# Substitutions in a minibinder against a Flavobacterium DUF4296 protein

The target was a DUF4296 domain-containing protein from Flavobacterium.

Target sequence: MKTIMSFLFVLVLSISSYAQEKNITPQNKLQADIKNGTVTLYVLSGIVSSATPADKGFLEKYNVKYHDFGCVIPENIDYYREYNLLVLQYLKKKFGTKWEKDVRKNILGSKEWKTKK

Starting binder sequence: SERLRRFRELIRELKKVKSKEERRELFRKLYRKYGGFKVPEGVKKQLKERFGLEDEVEEVDKIKNEEELLKRVDSVDWDSFIKFLEEAAEALQ

Structure prediction before any mutation:
Amino acid sequence: MKTIMSFLFVLVLSISSYAQEKNITPQNKLQADIKNGTVTLYVLSGIVSSATPADKGFLEKYNVKYHDFGCVIPENIDYYREYNLLVLQYLKKKFGTKWEKDVRKNILGSKEWKTKK
Amino acid sequence: SERLRRFRELIRELKKVKSKEERRELFRKLYRKYGGFKVPEGVKKQLKERFGLEDEVEEVDKIKNEEELLKRVDSVDWDSFIKFLEEAAEALQ
């Protein structure tokens, strides 16, 4: 009971701060996420989930998780697209190209990533 | 401060949701709106120094999906939680 209240308190206080992070660049977000072990790939899948069996292994091997906006388009979708492209560059630098067969195909920025090949 | 003002506003929103499903929907919307949850560094310092909640900070950073979040929302005694938040707001003042 108390531990769950403390967890939710931490969460609510964090939410109240997010407006102040409005100007954090995708580059700065990635650097912080690497430090904290919270690197994320953002997905806008619509009504049907794009989750795959590979997702658990992807997190375990590369320490990258997914966040799916579902049908809710974020206010600044270009921010998340740019962030994802930086994550993919990070993965290529750190792990080569092995991760590409395991990553979801419909992450934000997947078209842009393929075009640059 | 602006963070405290927003924290008090969020408490007011939380007080408006009465049913289990309303509470779940509020947190689902917040999770999706902000692209998941991560504790900001400035807030981490305050939580560790003022409240000793380092473990809870790590638990928030580890949330992987909505289902994991909503289970915790379901588990808390809501009236006790609101009172806890109101006391925390006074402590932060």
């Amino acid at each position: 009971m108390k531990t769950i209240m403390s967890f939710l308190f931490v969460l609510v206080l964090s939410i109240s701060s997010y407006a102040q992070e409005k100007n954090i660049t995708p580059q700065n977000k990635l650097q912080a996420d690497i430090k904290n072990g919270t690197v994320t790939l953002y997905v806008l899948s619509g009504i049907v989930s794009s989750a795959t069996p590979a997702d658990k292994g992807f997190l375990e091997k590369y320490n990258v998780k997914y966040h799916d906006f579902g049908c809710v388009i974020p206010e600044n979708i270009d921010y998340y697209r740019e962030y994802n492209l930086l994550v993919l560059q990070y993965l290529k630098k750190k792990f080569g190209t092995k991760w590409e067969k395991d990553v979801r195909k419909n992450i934000l920025g997947s078209k842009e990533w393929k075009t640059k090949k | 401060s602006e963070r405290l003002r927003r924290f008090r506003e969020l408490i007011r929103e939380l007080k408006k949701v009465k049913s289990k499903e309303e509470r779940r929907e509020l947190f689902r919307k917040l999770y999706r709106k902000y692209g998941g949850f991560k504790v900001p560094e400035g807030v981490k310092k305050q939580l560790k120094e003022r409240f000793g909640l380092e473990d809870e900070v790590e638990e928030v950073d580890k949330i992987k999906n909505e289902e994991e979040l909503l289970k915790r929302v379901d588990s808390v005694d809501w009236d006790s939680f609101i009172k806890f938040l109101e006391e925390a707001a006074e402590a932060l003042q």

Every structure and binding effect described here was predicted by computation, and none was measured.

## Round 1: L85F

Modelling of L85F indicated impaired binding. Leu85, in binder helix 6, had rested against the target's Phe9, whereas the variant could not be placed reliably on the target. A rigid aromatic ring may have been too bulky here, and the starting design was kept.

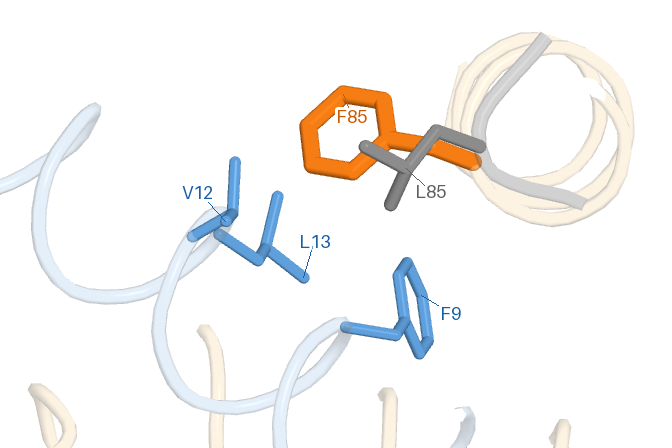
L85F is laid onto the earlier pose near Phe9, Val12 and Leu13, with the old side chain gray, the new one orange and target residues blue. Here and below, any dashes link polar atoms that lie close in one sampled model; the text counts only contacts that most of the models share.

## Round 2: L47W

With L47W, predicted affinity fell. Leu47, in binder helix 3, had fitted against Phe9, Val10 and Leu13 of the target's N-terminal helix. Tryptophan left the binding arrangement uncertain, perhaps because it overfilled that space, so leucine stayed.

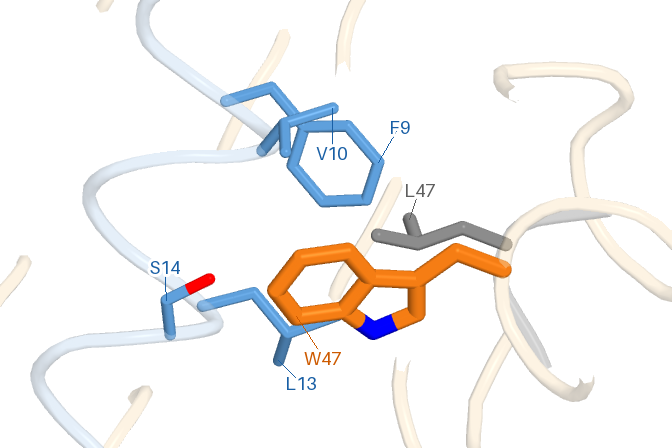
L47W is laid onto the earlier pose near target Phe9, Val10, Leu13 and Ser14.

## Round 3: R6F

Carrying R6F, the binder was predicted to bind more strongly, and it became the best design so far. Arg6, in the binder's opening loop, had touched target Ser16 and Ala19 and hydrogen-bonded to the Ser16 backbone. Phenylalanine gave up that bond but touched both residues as well as Gln20 and Asn23, plausibly burying more surface without burying a charge.

Binder Arg3 also traded a hydrogen bond to target Ser17 for a backbone one with Gln20, and binder Lys33 formed a backbone-to-backbone bond with target Glu75. The benefit may therefore have come partly from a wider adjustment.

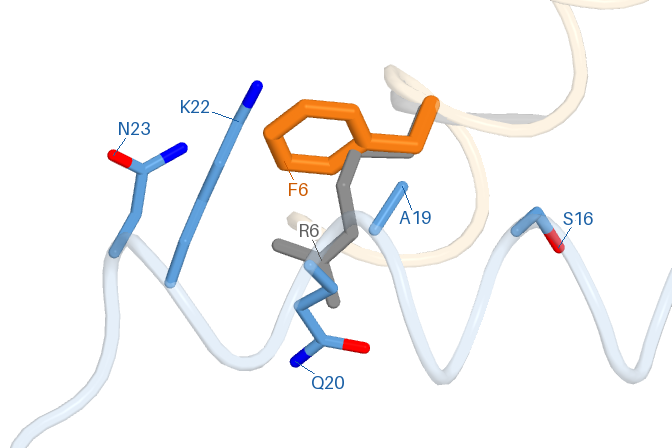
R6F is shown near target Ser16, Ala19, Gln20 and Asn23, with the old binder laid onto the new pose.

## Round 4: E41Q, L47Q and A88I

For the variant with E41Q, L47Q and A88I, computed binding strength shrank sharply, and all three were dropped. No dependable complex emerged. In binder helix 3, Gln41 lacked the charge for Glu41's salt bridge with target Lys65, and Gln47 put a polar amide where leucine had met Phe9, Val10 and Leu13. In helix 6, isoleucine added bulk where Ala88 had touched target Phe9. Any of these could have contributed.

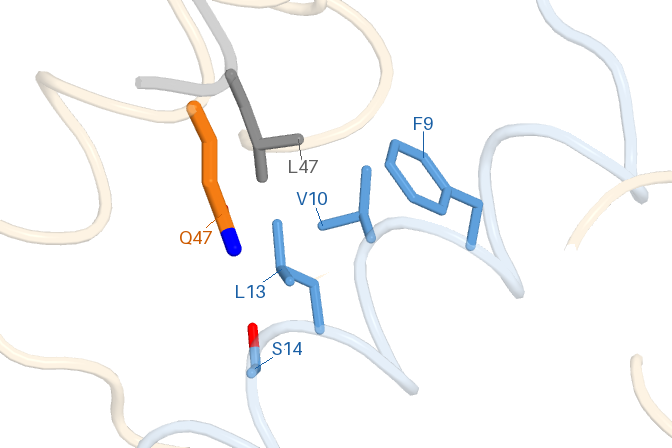
L47Q is laid onto the earlier pose near target Phe9, Val10, Leu13 and Ser14.

## Round 5: F7D, E56M and S80G

With F7D, E56M and S80G together, expected affinity increased greatly, making this the best design so far. In binder helix 4, Glu56 had touched target Ser6 and Phe7, and Met56 extended that patch to Thr3 and Val10. A flexible, uncharged side chain plausibly suited this largely nonpolar surface.

The binder's opening loop also rearranged. Its Phe7 had covered target Phe9, Val12, Leu13 and Ser16, whereas Asp7 lay by Ser16 and Ala19 and made a backbone hydrogen bond to Ser16. Binder Phe6 took over the hydrophobic trio, and binder Leu4 reached Leu13. Position 80, in helix 6, only grazed target Met5 before and after. No substitution was tested alone, so the credit belonged to the set.

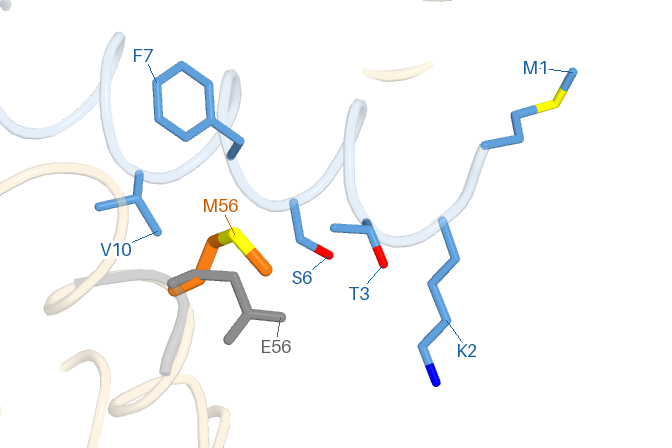
E56M is shown near target Thr3, Ser6, Phe7 and Val10.

## Round 6: L10R

The main point about L10R was that it greatly weakened the predicted interaction. Leu10, in binder helix 1, had lain against target Ile15, and the arginine variant had no trustworthy placement. A charged group was probably a poor partner for that hydrocarbon side chain, and the round 5 design remained in place.

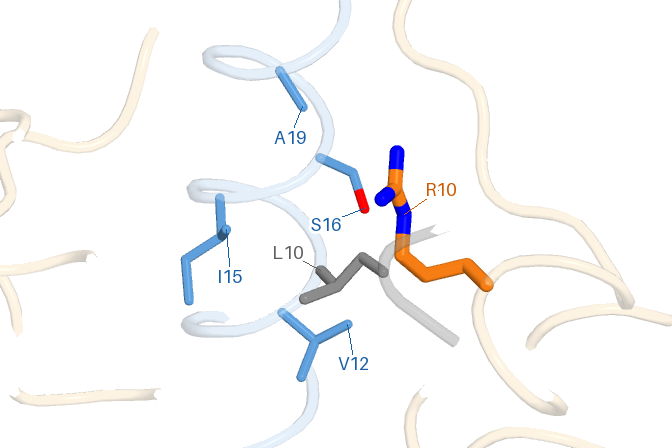
L10R is laid onto the earlier pose near target Val12, Ile15, Ser16 and Ala19.

## Round 7: Y31M

The model reported severely impaired binding for Y31M, which was discarded. Tyr31, in binder helix 2, had leaned on Val72 in a target loop, which methionine only brushed. Binder Phe81 also lost target Met5 and Val12, although new contacts appeared elsewhere. The broad ring may have helped hold the binder in position.

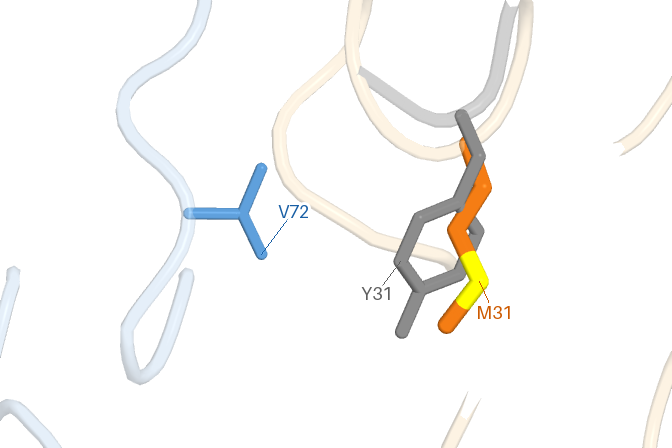
Y31M is shown beside target Val72.

## Round 8: R5K, Y34H and L47M

Predicted affinity was badly compromised by R5K, Y34H and L47M, and none was kept. Binder Arg5 had touched target Gln20, Tyr34 in helix 2 had covered Ile15, Tyr18 and Ala19, and Leu47 had met Phe9 and Val10. The variant could not be positioned with confidence. Histidine offered a smaller, more polar ring and methionine lacked leucine's branching, but no single cause could be picked out.

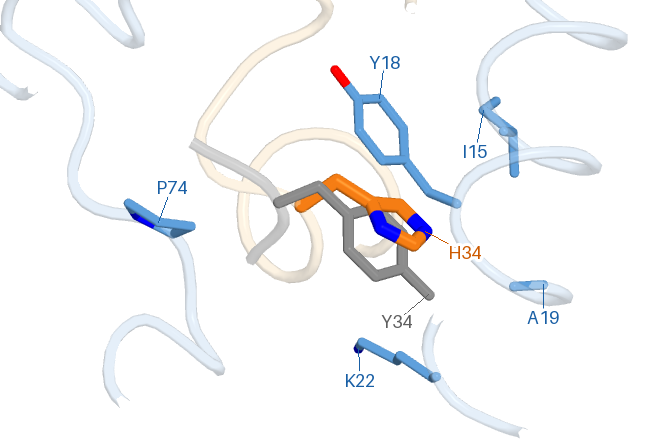
Y34H is shown near target Ile15, Tyr18 and Ala19.

## Round 9: S1F

Carrying S1F, the binder was expected to bind about as well as the best design so far, which it did not replace. Ser1, at the binder's tip, had made no lasting contact, and phenylalanine merely skimmed target Asn36. The ring apparently found little to bury. New hydrogen bonds from binder Phe37 and Lys38 to target Ser14, and from Lys38 to Asp68, brought no clear predicted gain.

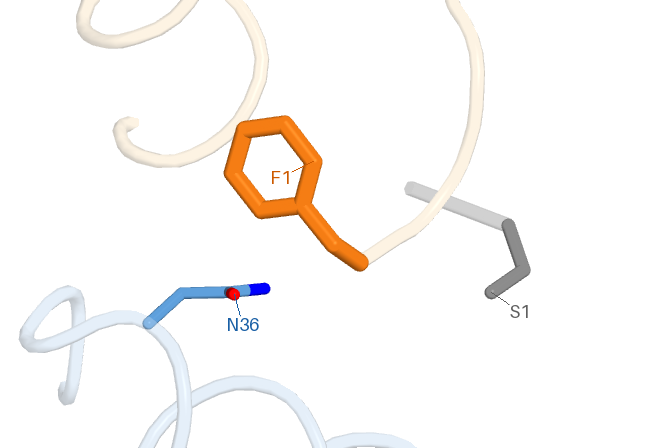
S1F is shown near target Asn36, with the old binder laid onto the new pose.

## Round 10: S75W

For the S75W variant, modelled binding strength declined, so serine stayed. Ser75, in binder helix 5, had been just within reach of target Ile4, while tryptophan found no consistent partner. Binder Glu41 lost its salt bridge to target Lys65, and Leu47 lost target Phe9, suggesting that the added bulk disturbed the fit.

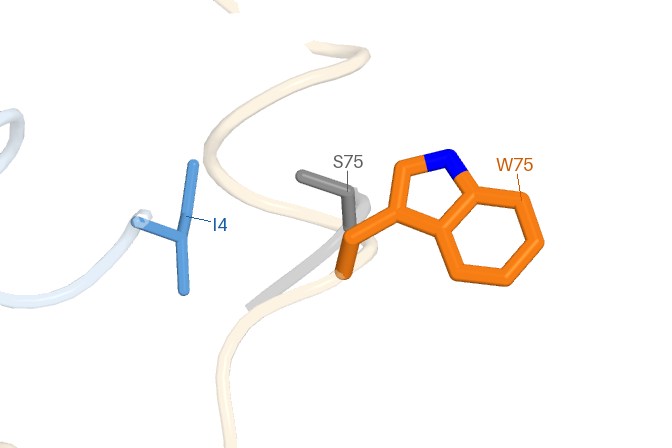
S75W is shown near target Ile4.

## Round 11: P40S, L47I and L92R

With P40S, L47I and L92R, affinity was forecast to decrease steeply, and the set was rejected. The bound arrangement became uncertain. Serine removed the ring of binder Pro40, a loop residue that had sat against target Ser14 and Tyr18. Isoleucine shifted the branch point of the side chain facing target Phe9 and Val10, and arginine brought charge to helix 6, where Leu92 had touched Phe9. Their separate effects were unknown.

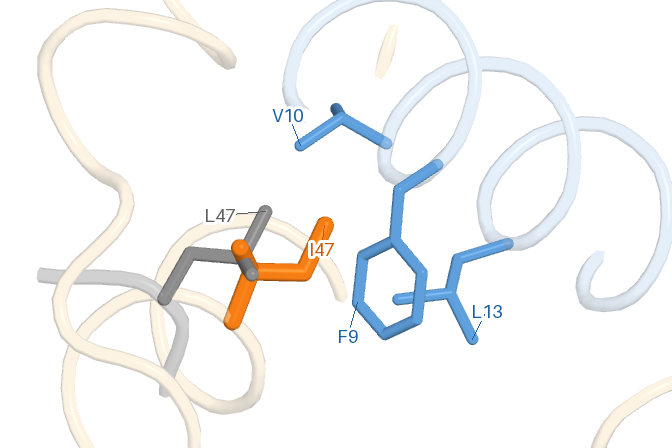
L47I is shown near target Phe9, Val10 and Leu13.

## Round 12: E2Q, R5E and L53N

Taken together, E2Q, R5E and L53N weakened the computed interaction and were set aside. In the binder's opening loop, Gln2 gained a hydrogen bond to target Asp33, while Glu5 gave up arginine's contact with Gln20 and only grazed Leu13 and Ser16. In helix 4, Asn53 lost leucine's contact with target Phe9, as did binder Leu47. The lost packing may have outweighed the new bond.

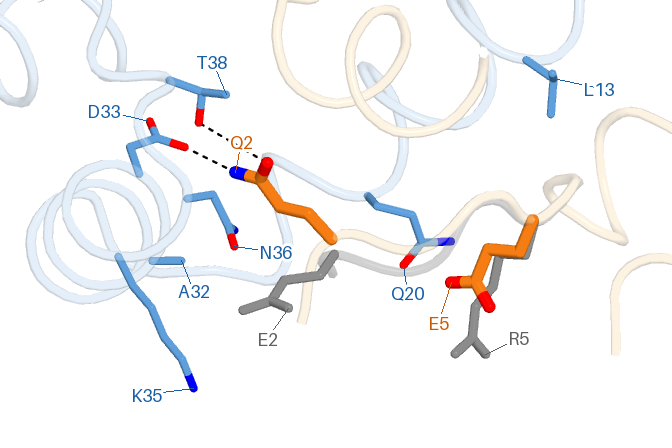
E2Q and R5E are shown near target Leu13, Gln20, Asp33, Lys35 and Asn36.

## Round 13: R5I

Modelling of R5I pointed to greatly impaired binding, so arginine was retained. Both side chains touched target Gln20, and the local contacts did not explain the size of the effect. Farther away, binder Tyr31 lost target Val72 and binder Phe81 lost target Met5, hinting at a shift across the interface.

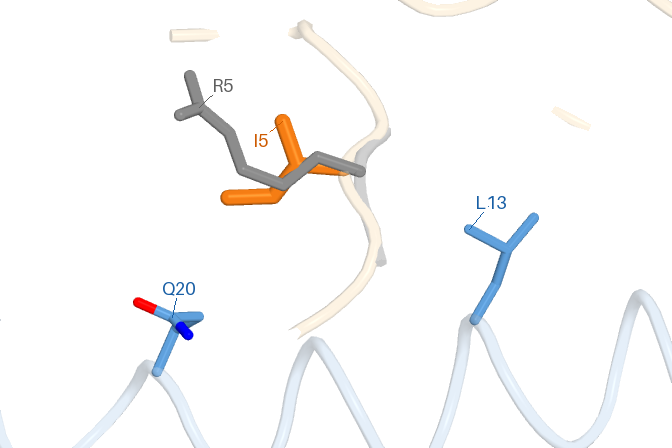
R5I is shown near target Leu13 and Gln20.

## Round 14: P40N

Under P40N, predicted affinity was heavily compromised, and proline was kept. Asparagine exchanged the binder's packing against target Ser14 and Tyr18 for a hydrogen bond to Ser17. Neighbouring binder residues Phe37 and Lys38 gained backbone bonds to Ser14, while Leu47 lost target Phe9. Proline's nonpolar ring and its restraint on the loop probably mattered more than the added bonds.

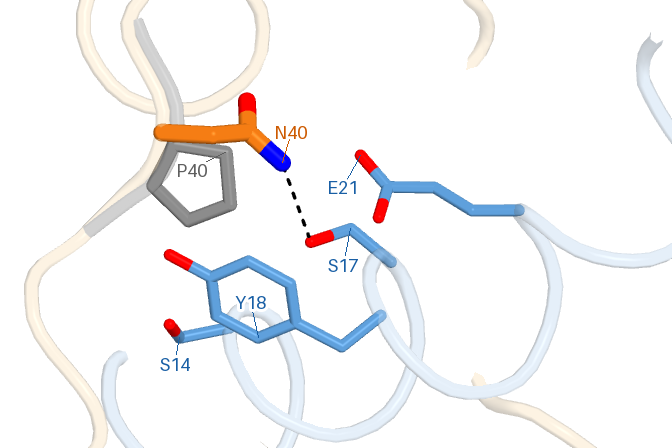
P40N is shown near target Ser14, Ser17, Tyr18 and Glu21.

## Round 15: K38S

Carrying K38S, the binder was predicted to be much weaker than the best design so far, and the substitution was dropped. This binder loop position made a backbone hydrogen bond to target Tyr18 with either side chain. Lysine's charge may have suited the nearby target Asp68, but the contacts themselves offered no explanation.

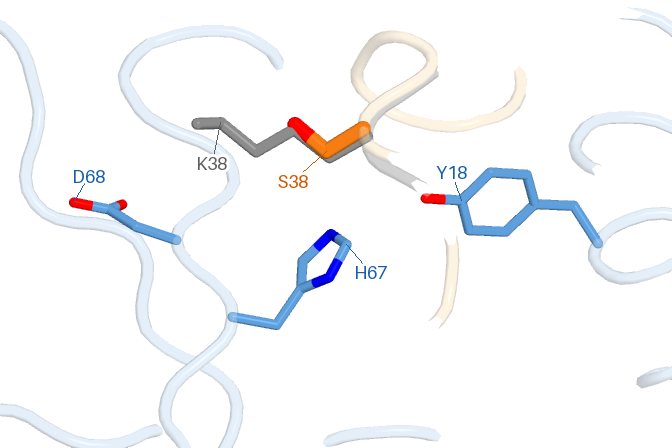
K38S is shown near target Tyr18, His67 and Asp68.

## Round 16: E59D

For the E59D variant, expected binding strength dropped markedly, so glutamate stayed. Both residues, in binder helix 4, touched target Phe7, but binder Leu4 lost target Leu13 and Leu47 lost target Phe9. Aspartate is shorter and less favourable in helices, which may have unsettled the fit despite the unchanged charge.

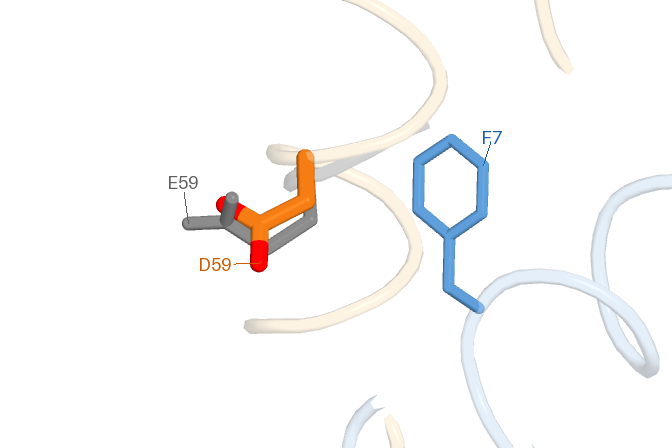
E59D is shown beside target Phe7.

## Round 17: G35K, P40S and M56E

With G35K, P40S and M56E, modelled affinity decreased sharply, and all were discarded. No reliable placement was found. Binder Gly35 had lightly touched the target loop around Phe69 and Val72 to Pro74, where lysine may have lacked room. Serine again removed Pro40's ring from beside target Tyr18, and glutamate returned a charge to Met56's patch on target Thr3, Ser6, Phe7 and Val10. The blame could not be divided.

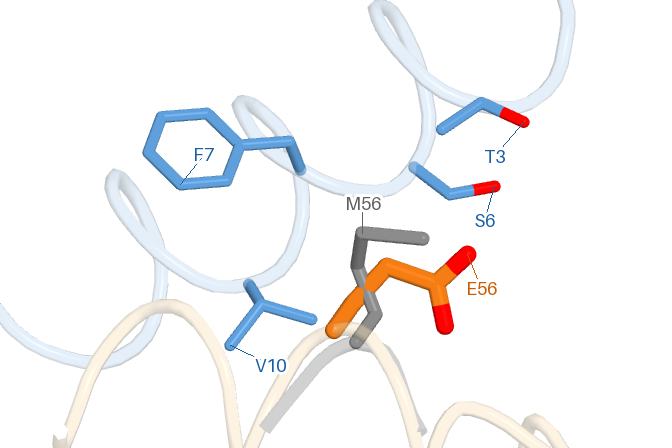
M56E is laid onto the earlier pose near target Thr3, Ser6, Phe7 and Val10.

## Round 18: F6R, G35F and M56E

The combination of F6R, G35F and M56E greatly weakened the predicted interaction and was not kept. Again the complex was poorly defined. Binder Phe6 had been covering target Phe9, Val12 and Leu13, an unpromising setting for arginine, and Glu56 restored a charge beside target Phe7. Phenylalanine at position 35 may have crowded the target loop or strained a turn that needed glycine, but this was not tested alone.

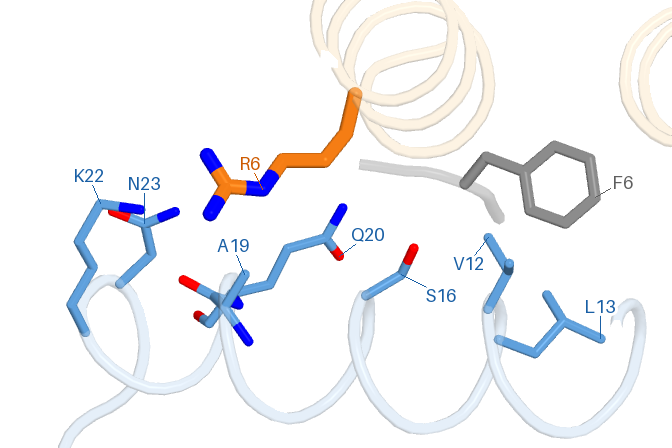
F6R is laid onto the earlier pose near target Val12, Leu13, Ser16 and Ala19.

## Round 19: L14F

The model indicated impaired binding for L14F, so leucine remained. Both side chains, in binder helix 1, touched target Val12. However, binder Phe27 lost target Ile15, and the salt bridge from binder Glu41 to target Lys65 disappeared. The larger ring may have displaced its neighbours.

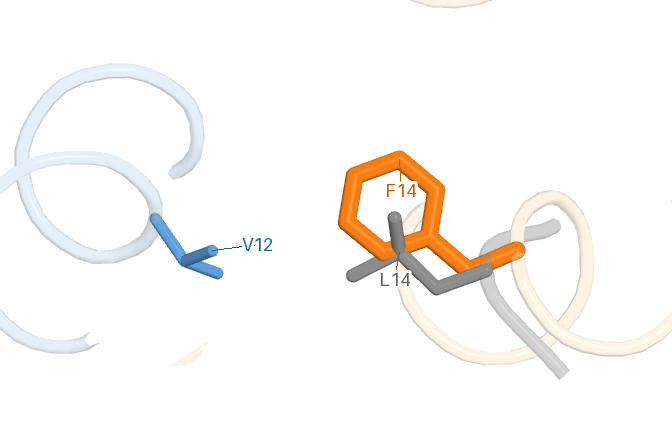
L14F is shown beside target Val12.

## The final design

The best design overall came from round 5 and carried R6F, F7D, E56M and S80G. Its interface was modelled with confidence, and it was predicted to bind far better than the starting design.

Final binder sequence: SERLRFDRELIRELKKVKSKEERRELFRKLYRKYGGFKVPEGVKKQLKERFGLEDMVEEVDKIKNEEELLKRVDSVDWDGFIKFLEEAAEALQ

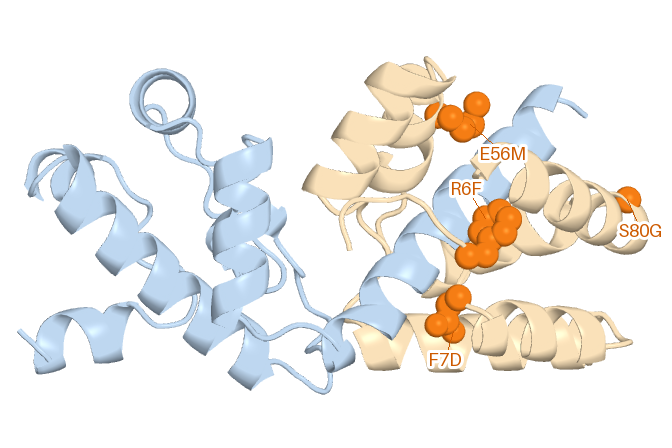
The final complex is shown with the target pale blue, the binder pale orange and the side chains that differ from the start as orange spheres.

## What this target wanted from a binder

The predictions favoured a close hydrophobic fit around the target's N-terminal helix. Target Phe9 was surrounded by binder Phe6, Leu47, Phe51, Leu53, Phe84, Ala88 and Leu92. Binder Met56 and Val60 covered target Phe7 and Val10, while Leu10, Phe27, Tyr34 and Phe37 met target Ile15. Single substitutions supported phenylalanine over arginine at binder position 6, leucine at 10, 14, 47 and 85, tyrosine at 31 and proline at 40. Met56, Asp7 and Gly80 were supported only as a group.

Around that core, the favoured design had a salt bridge from binder Glu41 to target Lys65 and backbone hydrogen bonds from binder Asp7, Lys33 and Lys38. The predictions also preferred the long, charged Arg5, Lys38 and Glu59 to their replacements, for reasons the contacts left unclear.

They argued against placing charge on the hydrophobic helix face, enlarging well-fitted leucines into aromatics, adding bulk at the margins and trading nonpolar packing for extra hydrogen bonds.